Q: What chemical problem does this site on the N-acetyltransferase pose for a binder?

A: It mixes grease with charge. One target helix carries methionine and leucines among several glutamates, with loops and a strand alongside, so a binder must cover nonpolar surface while accommodating acids that prefer water. All the structures and binding changes discussed here come from computation, not measurement.

Q: The target sequence is: MIKELHTQRLHLRRLAVSDSPRLFKLWSDPDVTKYMNITTFTHETQATEMIELLEELAHAGEAIRFSIIERNSNEIIGTCGFNSIDLDNAKVEIGYDIAKAYWGMGYAPEGIKALIEYAFETLKINRIEAKVEPANVNSIKVLQKLHFTFEGKLRQYENSKGNFIDINIYSLLKTD

The starting minibinder, 63 residues long and our first baseline, is: MRESSALEAALRVLSSVGREQAVRVIPPMERFLRERGVDVEEDEEWRELRRKYEEELEEVEAR

What does A6→E, in the binder's first helix, do?

A: Predicted affinity falls sharply. A6 only grazes target E49, and the mutant cannot be placed reliably on the target. Charge repulsion is plausible, but so is simple crowding.

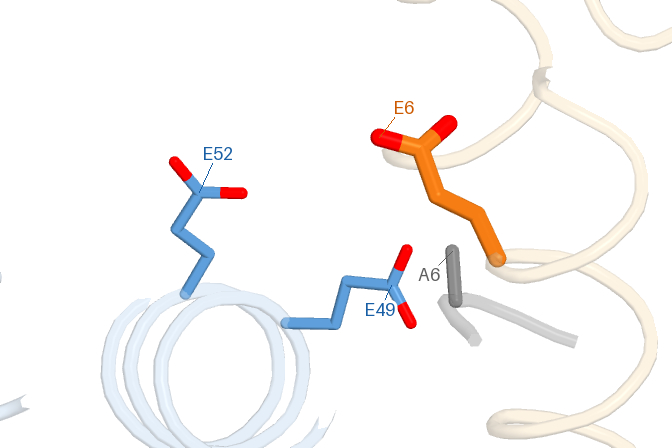
Binder A6→E near target E49 and E52, with the old side chain gray, the new one orange and target residues blue. In every panel, a dashed line is a polar contact in that particular model; the text follows the consensus of the predictions, so the two can differ.

Q: And the opposite charge, A6→R?

A: It too is expected to hurt badly. Arginine could in principle pair with target E49, yet no dependable binding mode emerges. Since both charges fare poorly, size is the likelier problem.

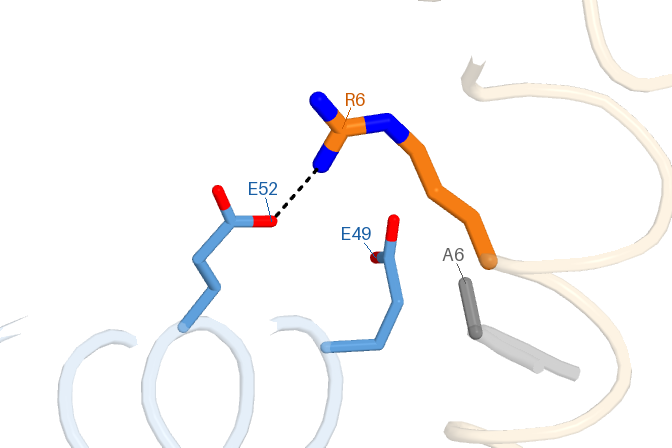
Binder A6→R beside target E49 and E52.

Q: What about R36→N, in the binder's second helix?

A: That mutant is far inferior by the score. R36 forms salt bridges with target E49 and E52. Short, neutral asparagine cannot replace them, which may be why its placement is uncertain.

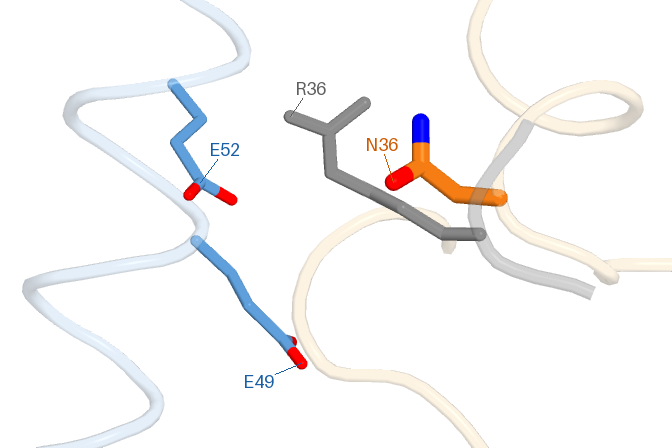
Binder R36→N with target E49 and E52.

Q: How does R36→Y compare?

A: Predicted affinity again drops far below the baseline. Tyrosine has more reach than asparagine but no positive charge for the two target glutamates, and the model settles on no convincing complex.

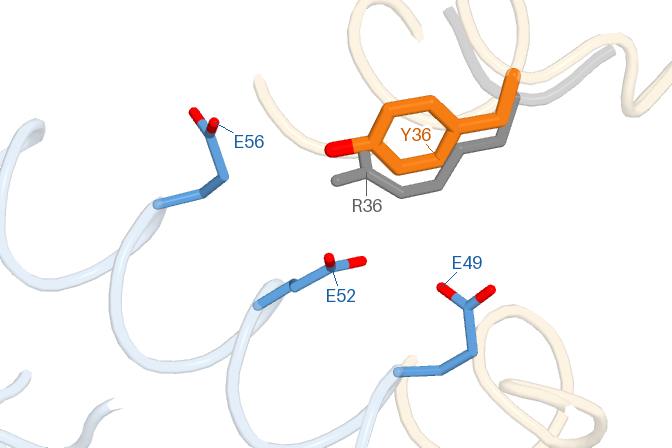
Binder R36→Y, laid onto the baseline pose, near target E49, E52 and E56.

Q: What happens with Q21→K, early in the second helix?

A: It is expected to hurt greatly. Q21 hydrogen-bonds to the backbone of target E62 and N83 and rests against S84. An amide can both donate and accept hydrogen bonds, whereas lysine only donates. That may matter, though the mutant has no trustworthy pose to inspect.

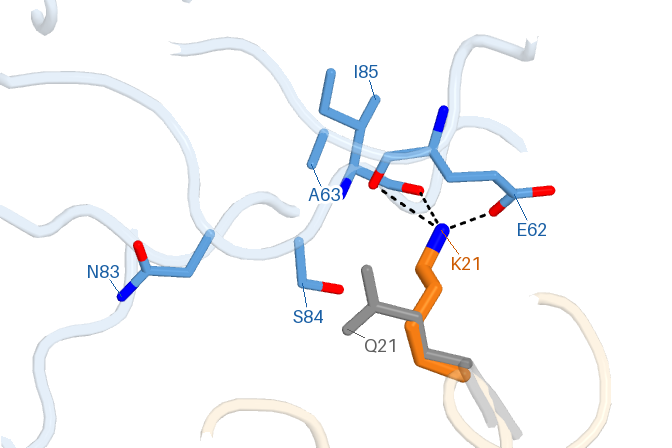
Binder Q21→K among target E62, A63, N83, S84 and I85.

Q: And A9→V, in the first helix?

A: Predicted affinity rises, and this becomes the baseline. Alanine touches target M50, while valine reaches both M50 and E49, probably filling space against the target helix. Elsewhere, binder F32 gains contact with E49 and binder R36 with E52, although binder E8 and Q21 each lose a hydrogen bond.

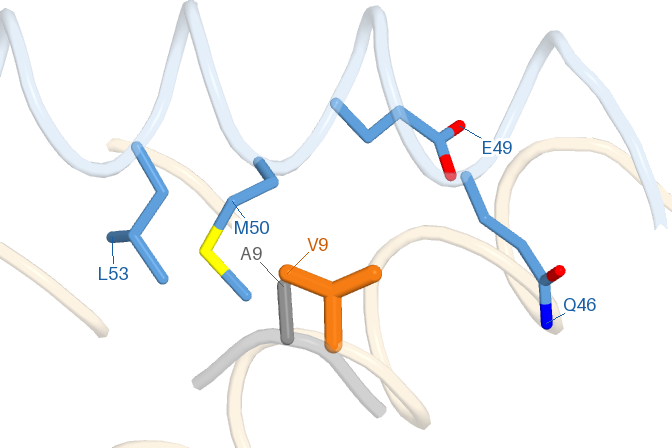
Binder A9→V facing target Q46, E49, M50 and L53.

Q: With V9 in place, what does E8→Y do next door?

A: The mutant is far inferior by the score. E8 now only brushes target Q46, whereas tyrosine lies against target F41, and binder V9 and M29 gain contacts with the target's leucines. These contacts do not explain the loss. E8 stays.

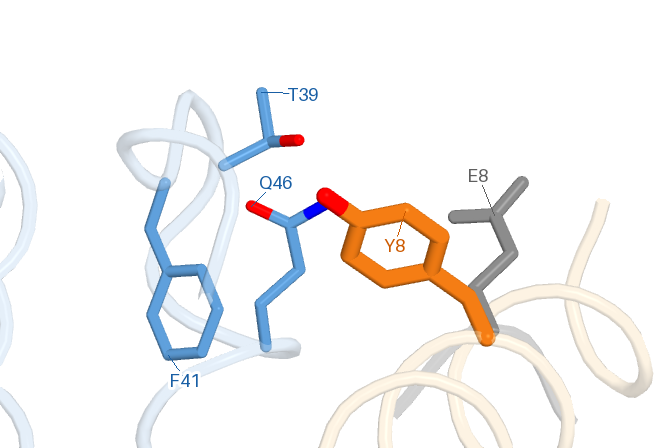
Binder E8→Y near target T39, F41 and Q46.

Q: What about R36→D?

A: Predicted affinity falls steeply. In this baseline R36 lies against target E52 and forms a salt bridge with it. Aspartate would swap that attraction for repulsion, consistent with the lack of a credible bound arrangement.

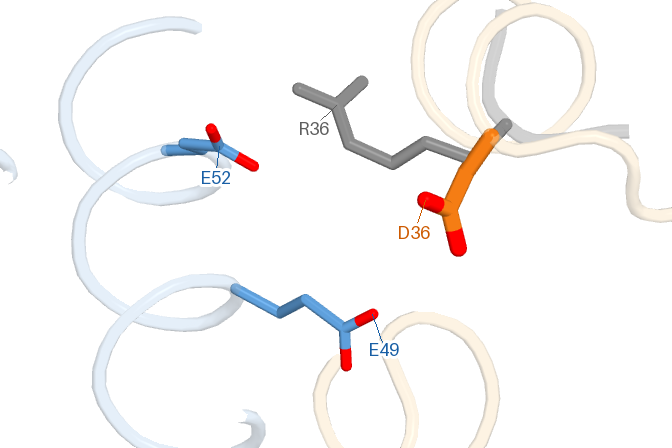
Binder R36→D, superimposed on the baseline pose, with target E49 and E52.

Q: And its neighbor, E35→R?

A: This is expected to help, and it joins V9 in the baseline. E35 sits close to target E56, acid against acid, while arginine makes a salt bridge there. Turning repulsion into attraction probably accounts for the gain, even though binder R36 loses some packing against E52.

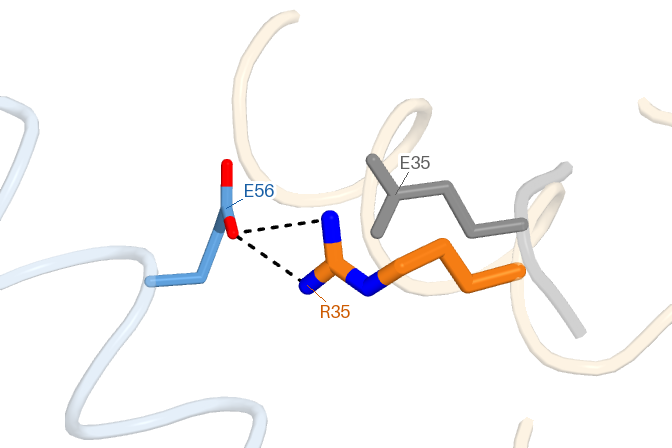
Binder E35→R opposite target E56.

Q: How does R36→Y fare on this baseline?

A: Predicted affinity is about unchanged, so R36 stays. Tyrosine trades the salt bridge to target E52 for a hydrogen bond, and lies against E49 and E52. The same mutation is very costly in the starting design, so context matters. Perhaps R35 now supplies the charge anchor, but the backgrounds also differ at position 9, so neither alone can take the credit.

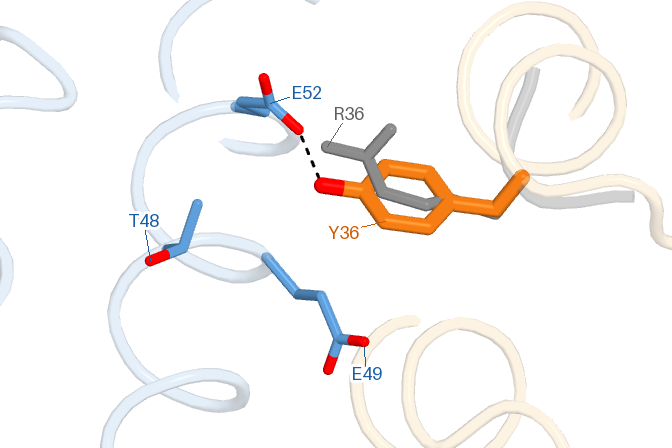
Binder R36→Y alongside target T48, E49 and E52.

Q: What does F32→L do, one turn back along the second helix?

A: It is expected to hurt severely. F32 spreads across target E49, E52, L53 and E56, a reminder that glutamates offer nonpolar stems as well as charged tips. Leucine yields no reliable complex, suggesting that a smaller hydrophobic group cannot stand in for the flat ring.

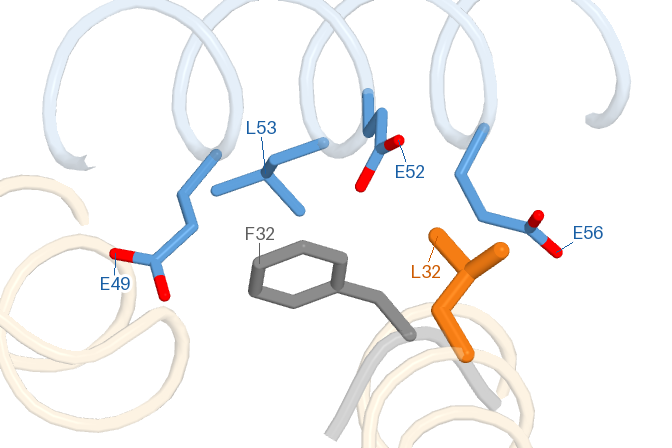
Binder F32→L, laid onto the baseline pose, with target E49, E52, L53 and E56.

Q: And S16→Y, toward the end of the first helix?

A: The mutant is inferior by the score, so serine stays. Both side chains touch N37 in a target loop. The ring finds no new partner, but the contacts give no clear reason for the decline.

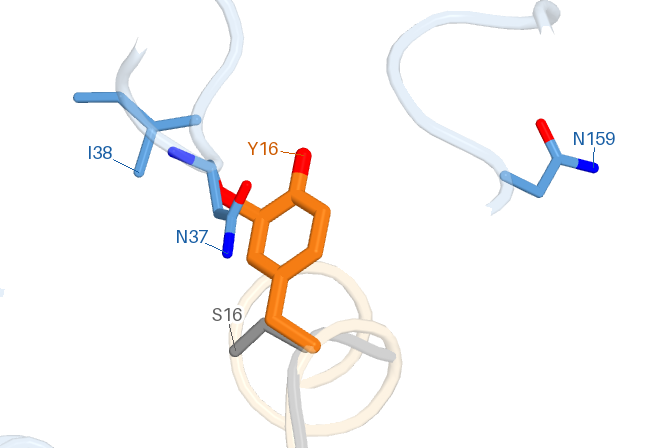
Binder S16→Y near target N37, I38 and N159.

Q: What about A6→R, now with V9 and R35 present?

A: Predicted affinity still falls a long way. Here A6 sits against target E49, with a backbone hydrogen bond as well. So close an approach may leave no room for arginine, and the mutant's position on the target is unresolved.

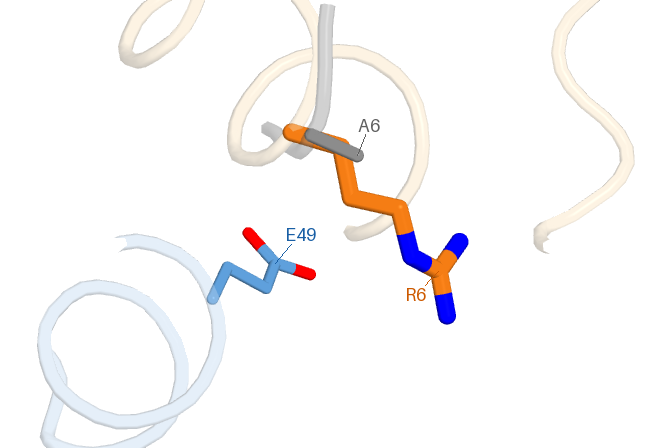
Binder A6→R next to target E49.

Q: How does F32→I do?

A: It is far inferior by the score. Isoleucine, like leucine, gives no well-defined pose. Its branched shape presumably cannot cover target L53 and the surrounding glutamates as the ring does.

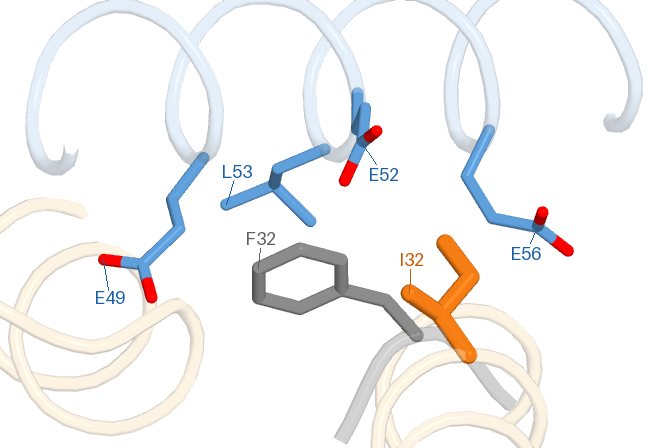
Binder F32→I, superimposed on the baseline pose, with target E49, E52, L53 and E56.

Q: And R12→Q, in the first helix?

A: Predicted affinity rises, and Q12 is carried forward. Both residues contact target I38, but arginine's hydrogen bond to T39 gives way to one with the T39 backbone. The shorter amide may suit this loop better. Other contacts shift too: binder S5 hydrogen-bonds to target T45 instead of E49, binder E8 regains its bond to Q46, and binder A6 loses its backbone bond. The benefit may therefore be spread along the helix.

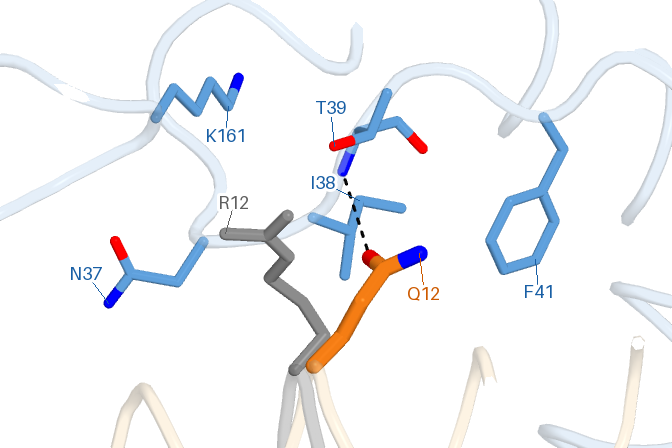
Binder R12→Q among target N37, I38, T39, F41 and K161.

Q: What does F32→I do once Q12 is included?

A: Again it is expected to hurt badly. F32 still spans the same target patch, and isoleucine again leaves the docking uncertain. The change on the first helix apparently cannot make up for the missing ring.

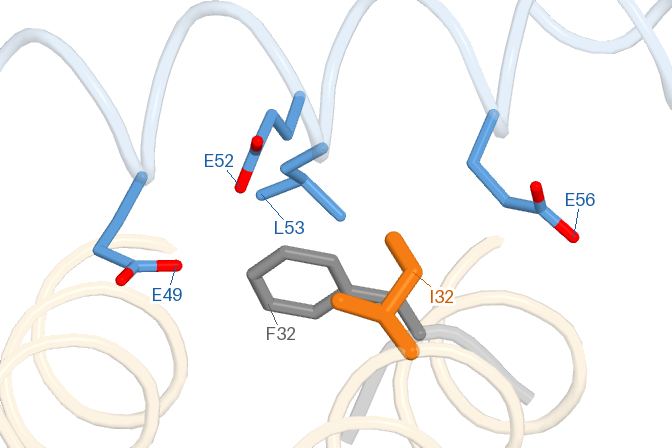
Binder F32→I facing target E49, E52, L53 and E56.

Q: And A6→M?

A: Predicted affinity falls heavily, so alanine stays. Methionine keeps the contact with target E49 and adds a backbone hydrogen bond, but the bonds from binder S5 to target T45 and from binder E8 to target Q46 disappear as others form. That exchange does not clearly explain so large a loss. Still, acidic, basic and nonpolar replacements all fare poorly here, which points to bulk.

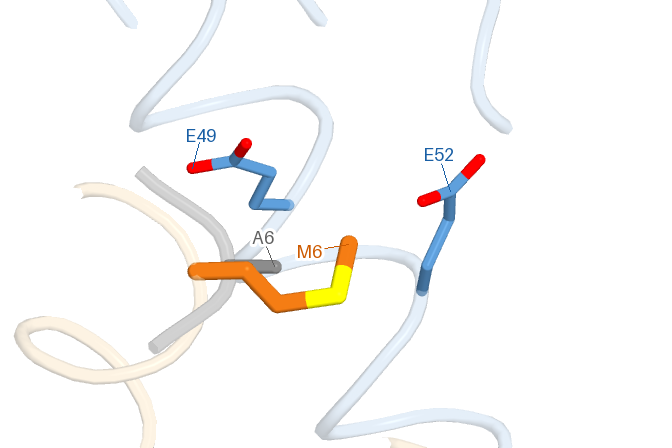
Binder A6→M beside target E49 and E52.

Q: Which design comes out best overall?

A: The one carrying A9→V + R12→Q + E35→R, which is far superior to the start by the score and has a confidently predicted interface. Its sequence is: MRESSALEVALQVLSSVGREQAVRVIPPMERFLRRRGVDVEEDEEWRELRRKYEEELEEVEAR

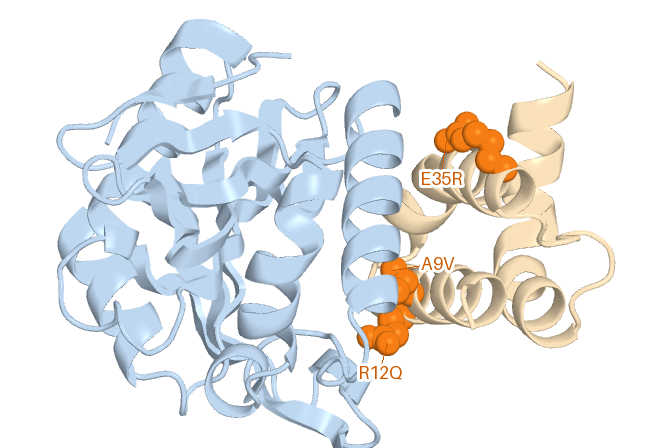
The whole final complex, with the target pale blue, the binder pale orange and the changed side chains V9, Q12 and R35 as orange spheres.

Q: So what does this target want from a binder?

A: The predictions favor a nonpolar center with positive charge along its acidic edge. At the center, they prefer valine to alanine at binder position 9, against target M50, and phenylalanine at 32, over L53 and the neighboring glutamates. Binder V13, V25, P28 and M29 extend that surface in the model, though no mutant tests them. At the edge, binder R31, R35 and R36 pair with target E56, E52 and E49. Tyrosine is tolerated at 36 with V9 and R35 present, but brings no predicted gain.

Where the target offers backbone, at T39 and N83, the predictions favor glutamine, at binder positions 12 and 21 respectively. They argue against acids at 35 or 36, branched aliphatic residues at 32, lysine at 21, tyrosine at 8 or 16, and long side chains in place of the small alanine at 6.